Minibinder variants against a DUF4364 family protein

The target was a DUF4364 family protein from Bacillota. Its site, as covered by the starting 80-residue minibinder, included a helical face and a neighboring exposed strand. All structures here were computed, and each verdict on binding came from a prediction about the interface, not from a measurement.

Target sequence: MIHDENTNNKLLVLFVLEKLEMPVSEDLLLEMCSIDNNWIPYLYCKQVINEIIQSGLATKISSQSSRTPLVSLTSDGRICLAHFYNDIPLSTQDEVKEFVKQHRINYRKKQEFISDYFKNNDGSYTVSLKIMEVTQTLIDLKLVVATRAIATSIAANWNEKAPEVYRMLYEQLVEN

Starting binder: VRDPARARELIRILMERGKLHIEIVLTSAGLQLRLYLYDDSPENEDLFVELVSLRSGEDEETVRRQRREEYRRMAEILEQ

The predicted pose of the binder on its target:
């Protein structure tokens, strides 16, 4: 499908969010897409970020690891990106993947165990647990829990428990 | 899940092709899998539709209809 420039910019930002595999501040997202890589002019990028949040393709969340709200892809944003994935030019996809790969090398090892949690509108907490390999996410778990204390405990234990959880899930879902 | 062995094989194939993203959501109500297909080639779409059908219990034509409605809804949201 052919889209206008603004729609293409929305898809690009959704793709960047998906490839980052983690929530990021709006300022960092602007820096990545406009300043660092010149994919989208700054003012258009700021407008697009606000539009995807307004339309529910992305959302602002509170995180223990950040003093400012972070931008995260929603399930609708993932559905949208999945349906229109091939409308993103391959050269652009490659540029984003290479940038994200370089960024991860600076902060992460080959396999990384990522945990964070954020408060939902209803007062519950979502714990995000990921196992990342340089080129892809191996596991992306979301746990909804009632309290911050439970969320904190799960997130703190992830580094130690992630390999066994991966093996158990793989055995149950793929091999068994 | 109807025919779990076939469903696991389809997951393996699509993940090996790099076209399937899986979110696993654990709630007090139980385990939920959210599946996303990142490539709409006819071959991958057919495998994905079969996978969703096996997991939901709905027939493949119903799954295809639901995906078309989802596509329209997302296109509308994206273009506003």
């Amino acid at each position: 499908m052919i889209h206008d420039e603004n729609t293409n910019n929305k898809l690009l930002v959704l793709f960047v969010l998906e490839k980052l595999e983690m929530p990021v501040s709006e300022d960092l997202l602007l820096e990545m897409c406009s300043i660092d890589n010149n994919w989208i002019p700054y003012l258009y990028c700021k407008q697009v970020i606000n539009e995807i949040i307004q339309s529910g393709l992305a959302t602002k969340i509170s995180s223990q690891s950040s003093r400012t709200p972070l931008v995260s892809l929603t399930s609708d944003g993932r559905i949208c990106l999945a349906h229109f994935y091939n409308d993103i030019p391959l050269s652009t996809q490659d540029e984003v993947k290479e940038f994200v790969k370089q960024h991860r090398i600076n902060y992460r090892k080959k396999q990384e165990f990522i945990s964070d949690y954020f408060k939902n509108n209803d007062g519950s907490y979502t714990v995000s647990l990921k196992i990342m390999e340089v080129t892809q996410t191996l596991i992306d778990l979301k746990l909804v829990v009632a309290t911050r204390a439970i969320a904190t405990s799960i997130a703190a234990n992830w580094n130690e428990k992630a390999p066994e959880v991966y093996r158990m899930l793989y055995e149950q879902l793929v091999e068994n | 899940v109807r025919d779990p062995a076939r469903a696991r094989e389809l997951i393996r194939i699509l993940m090996e092709r790099g076209k399937l993203h899986i979110e696993i959501v654990l709630t007090s109500a139980g385990l939920q899998l959210r599946l996303y297909l990142y490539d709409d080639s006819p071959e991958n779409e057919d495998l994905f539709v079969e996978l969703v059908s096996l997991r939901s219990g709905e027939d493949e034509e119903t799954v295809r209809r639901q995906r078309r409605e989802e596509y329209r809804r997302m296109a509308e949201i994206l273009e506003q």

The starting design was the first running best, and each variant was built on and compared with the running best of the time. Mutated residues belong to the binder, and their contact partners to the target.

The first variant was E23→Q + M74→N + Q80→G. E23 formed salt bridges with target R78 and K142, M74 lay against D76, I79 and C80, and Q80 grazed K10 and S55. The combination was predicted to weaken binding. Q23 lost the salt bridges and N74 retained only C80, where a short, polar side chain probably covered the surface less well than methionine.

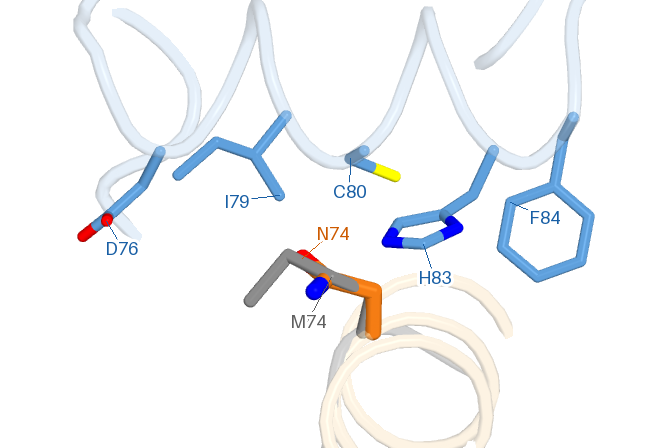
M74→N with target D76, I79, C80, H83 and F84; the old side chain is gray, the new one orange and the target residues blue. In every panel, a dashed line is a polar contact in that particular model; only those that persist from model to model count as bonds in the text.

In L37→F + D39→P + E70→Y, L37 had skimmed target A82, D39 had hydrogen-bonded to N86, and E70 had rested on I79 and H83, hydrogen-bonding to the latter. This variant ranked far worse. It could not be placed reliably on the target, so no contacts could explain the result.

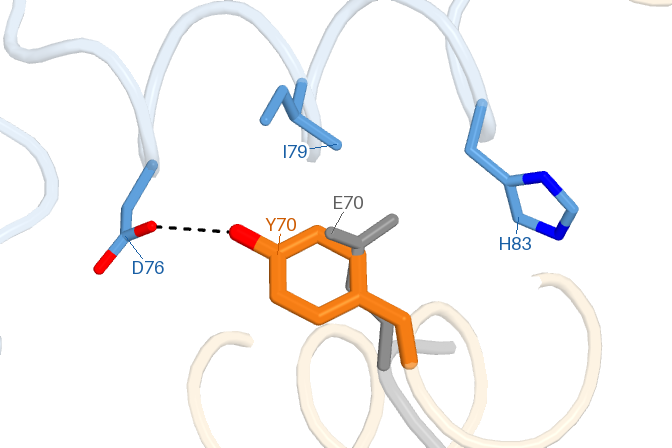
E70→Y with target D76, I79 and H83.

R73→F + L78→Y changed the binder's third helix, where R73 paired with target D76 and L78 nestled among T7, K10, L11, C80 and F84. The calculation disfavored it. F73 found no lasting partner, and Y78 lost the packing against K10. The missing salt bridge or tyrosine's bulk may have been responsible.

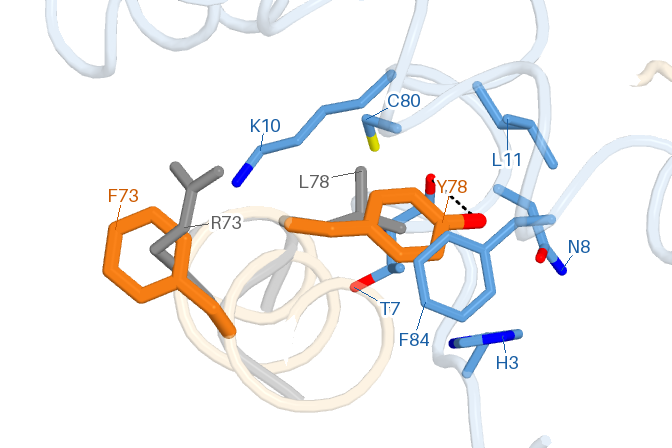
L78→Y and R73→F with target T7, K10, L11, C80 and F84.

Next came M15→T + L37→A + Y38→W. M15 and L37 were peripheral, whereas Y38 hydrogen-bonded to target E18 and R78 and leaned on E18, A82 and Y85. The set was predicted to be harmful. W38 still lay against E18 and Y85 and reached L81, but made neither hydrogen bond, suggesting that the tyrosine hydroxyl mattered.

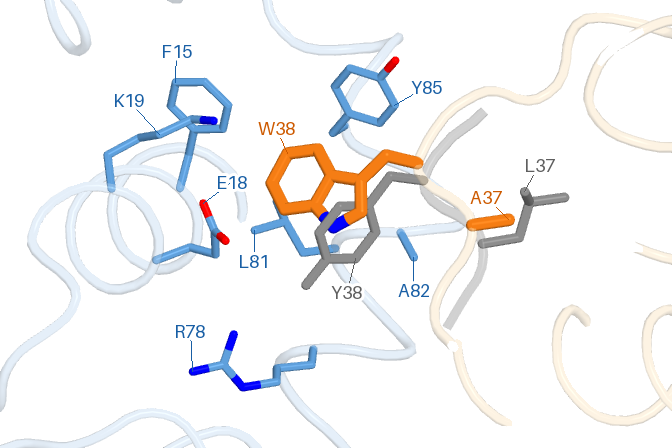
Y38→W and L37→A with target E18, R78, L81, A82 and Y85.

L26→Y + Q80→E altered a strand residue, backbone-bonded to target K142 and V144 and touching L143, along with the marginal last residue. The pair was predicted to be harmless but was not kept. Y26 preserved those contacts, probably because backbone pairing depends little on the side chain.

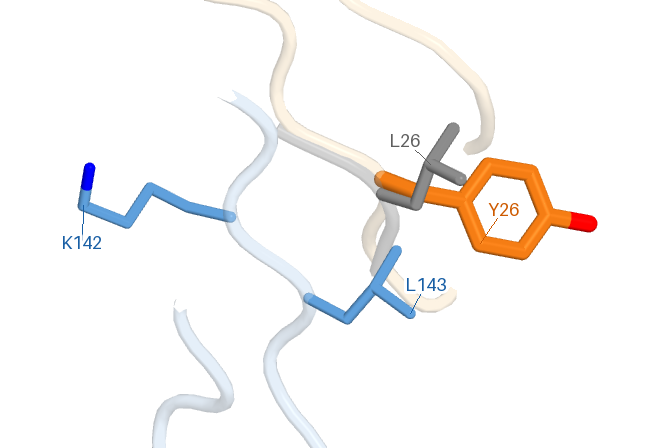
L26→Y with target K142 and L143.

Before D39→G + S41→D + Y71→K + E79→F, D39 bonded to target N86, S41 had no regular partner, Y71 touched M1, H83 and F84, and E79 brushed M1, H3 and T7. This variant ranked better and became the running best. G39 made a backbone hydrogen bond with A82, D41 took over N86, K71 kept H83 and F84, and F79 settled against H3, T7 and F84. Both the rearranged loop and the added nonpolar packing could have contributed.

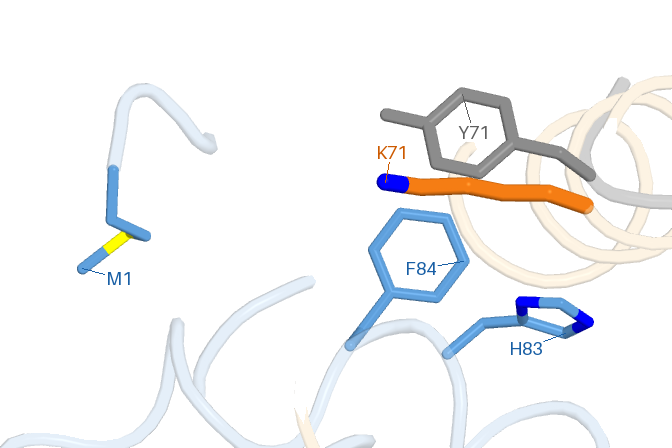
Y71→K with target M1, H83 and F84.

R8→K + E23→N + L37→M + Y38→F followed. R8 touched target L173, V174 and E175, E23 paired with K142, L37 remained peripheral, and Y38 still bonded to E18 and R78. A weaker binder was expected. K8 retained only V174 and N23 lost the salt bridge. F38 kept much of the ring's packing without its hydrogen bonds, again pointing to the hydroxyl, though not in isolation.

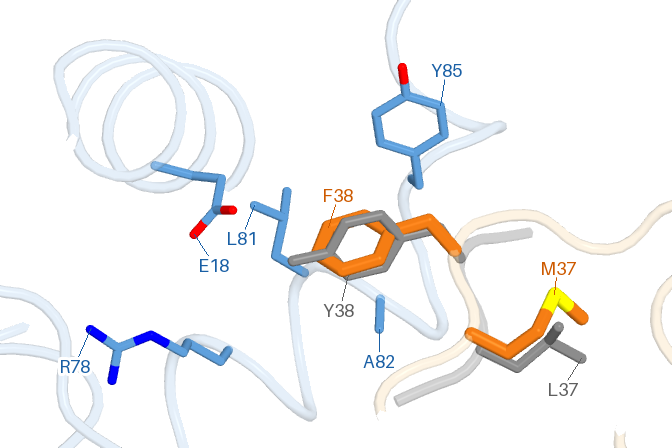
Y38→F and L37→M with target E18, R78, L81, A82 and Y85.

M15→L + I22→Q + E23→D replaced light contacts with target Q136, L138 and D140, as well as the K142 salt bridge. It ranked about the same, and the running best stayed. The binder shifted and none of the new residues held a contact, suggesting that the salt bridge was dispensable.

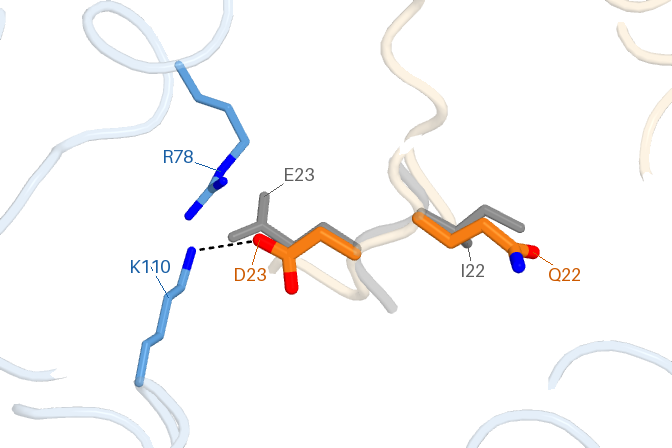
E23→D and I22→Q with target R78 and K110, the old binder laid onto the new pose.

With M15→Q + K19→R + Q66→E, only M15 had previously reached the target, lightly, at Q136 and L138. The calculation favored this variant, making it the running best. Q15 made a backbone hydrogen bond with Q136, while R19 lay against Y85 and bonded to N86; E66 stayed out of contact. Arginine's flat, hydrogen-bonding tip plausibly suited that aromatic and amide pair.

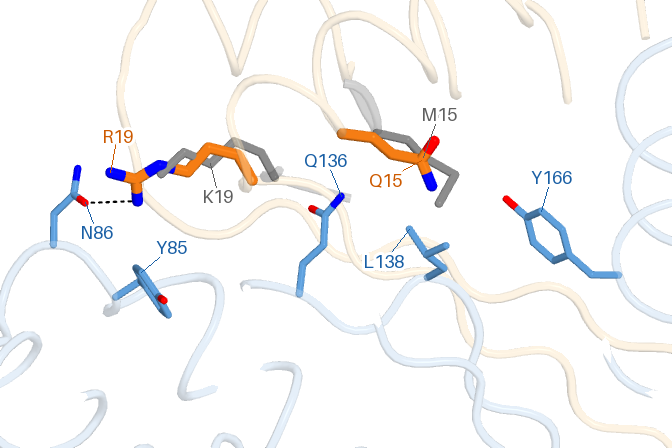
M15→Q and K19→R with target Y85, N86, Q136 and L138.

T27→Y + G39→A + K71→N + F79→Y involved the now unengaged T27, G39 at target A82, K71 at H83 and F84, and F79 at T7 and F84. It ranked worse. A39, N71 and Y79 each gained a hydrogen bond, but Y79 left F84 and binder R19 lost Y85 and N86. The additions apparently did not offset the losses.

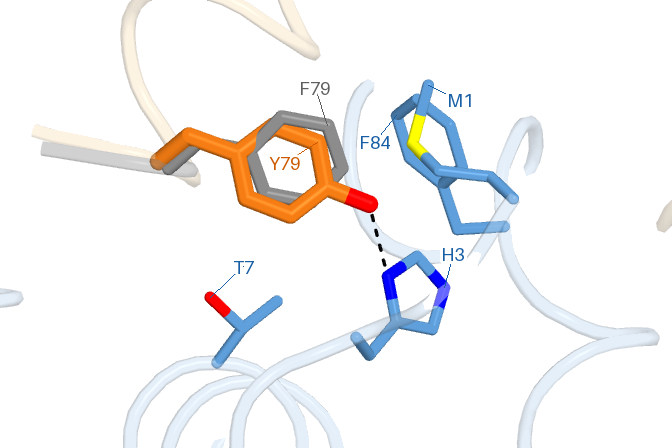
F79→Y with target M1, H3, T7 and F84.

In V1→A + Q15→K + E23→Q + Y36→F, V1 had grazed the target's C-terminus, Q15 had bonded to Q136, E23 had paired with K142, and Y36 had bonded to S75 while lying on R78 and I79. No real change in binding was predicted, and the variant was set aside. Those polar links vanished while F36 kept its packing, so the ring seemed more useful here than the hydroxyl.

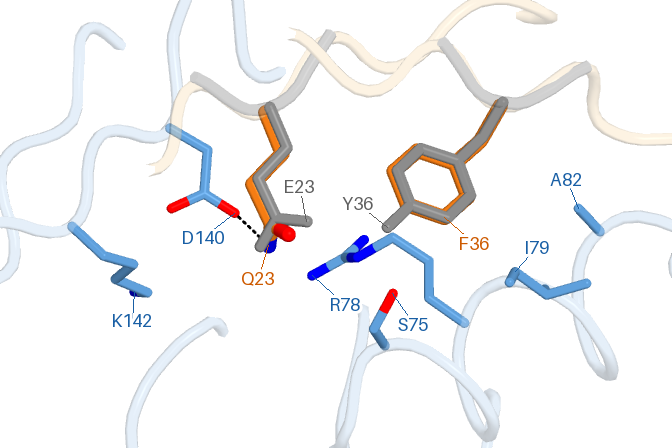
Y36→F and E23→Q with target S75, R78, I79, D140 and K142.

G18→D + R19→V + I24→L + E70→S changed G18 near target Q136, R19 at Y85 and N86, and E70 at I79 and H83. I24 had touched I139, L141 and L169 and made backbone bonds with D140 and K142. Binding was predicted to weaken. L24 kept the strand pairing, but V19 lost contact and S70 gave up I79, probably because both were too short.

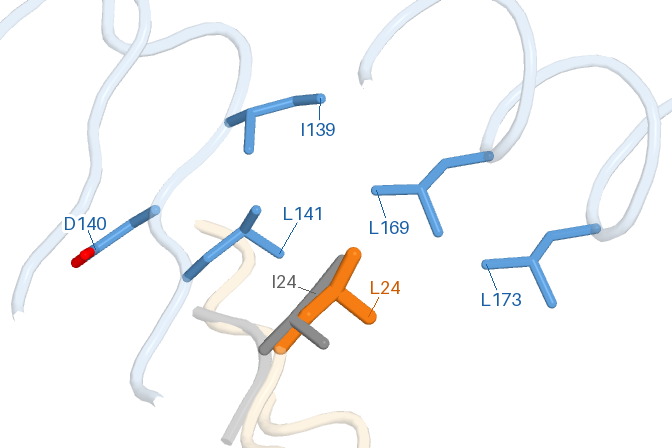
I24→L with target I139, D140, L141, L169 and L173.

For D41→S + P42→A + R55→Y + F79→E, the old contacts were D41 with target N86, R55 with the L173 backbone, and F79 with T7 and F84; P42 had none. The calculation disfavored the set. Y55 kept its hydrogen bond, but S41 and E79 made only glancing contacts. Both were reversions, supporting a role for at least one of D41 and F79.

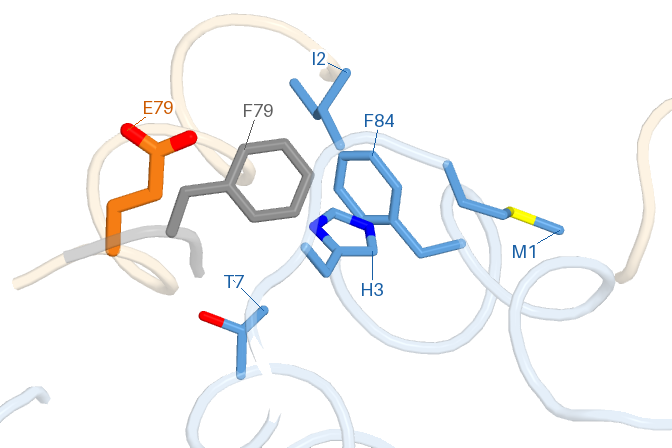
F79→E with target M1, H3, T7 and F84.

L33→Y + D40→L replaced a residue just reaching target L173 and another hydrogen-bonded to N86. A much weaker binder was expected. Y33 engaged L169 and L173 and L40 touched H83, but N86 lost its bonds to binder positions 40 and 19. Leucine cannot hydrogen-bond through its side chain, a plausible cause, although tyrosine may also have fitted poorly.

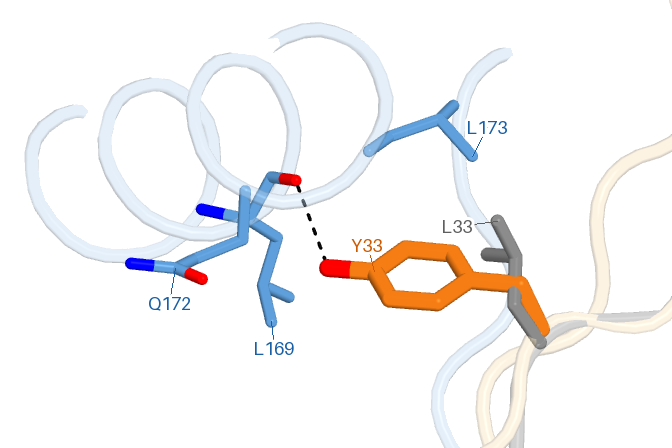
L33→Y with target L169, Q172 and L173.

I24→P + L35→F changed I24, still paired with the target strand at D140 and K142, and L35, which had no consistent contact. It was predicted to strengthen binding and became the running best. P24, lacking a backbone NH, gave up the pairing and touched Y170, while F35 stayed off the target. Binder L33 gained V174 and R73 regained D76. The binder may have seated better, but the contacts did not clearly explain the gain.

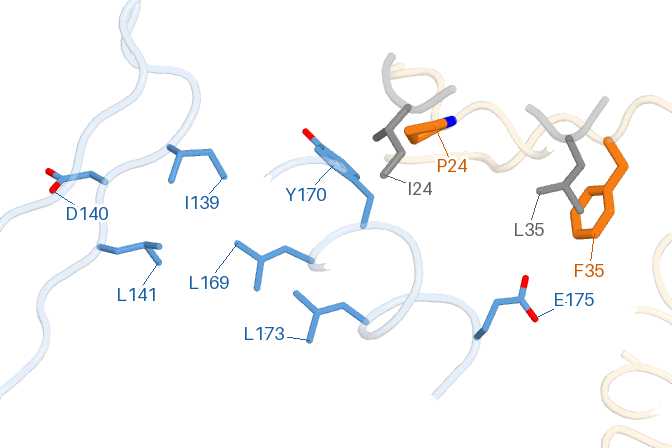
I24→P and L35→F with target D140, L141, L169 and Y170.

That variant was the overall best, ranking far above the start with a confidently modelled interface. It carried M15→Q + K19→R + I24→P + L35→F + D39→G + S41→D + Q66→E + Y71→K + E79→F.

Final binder: VRDPARARELIRILQERGRLHIEPVLTSAGLQLRFYLYGDDPENEDLFVELVSLRSGEDEETVRRERREEKRRMAEILFQ

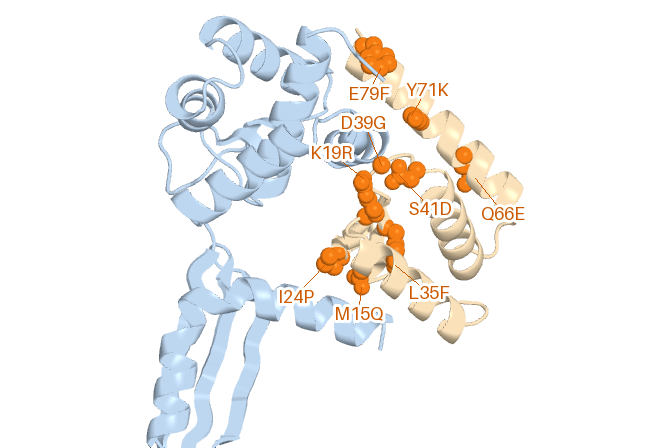
The final complex, with the target pale blue, the binder pale orange and side chains differing from the start as orange spheres.

Although no mutation was tested alone, the predictions favored nonpolar coverage of the target's helical face: binder M74 at target I79 and C80, L78 at L11 and F84, F79 near T7, and an aromatic ring at position 36 over R78 and I79. They also favored specific polar partners: binder Y38 for target E18 and R78, E70 for H83, R73 for D76, and R19, D40 and D41 for N86, with G39 close against A82. Pairing with the target strand appeared optional. Variants that shortened binder positions 19, 70 or 74, enlarged 78, or removed hydrogen-bonding groups at 38 or 40 were disfavored, making these the changes to avoid.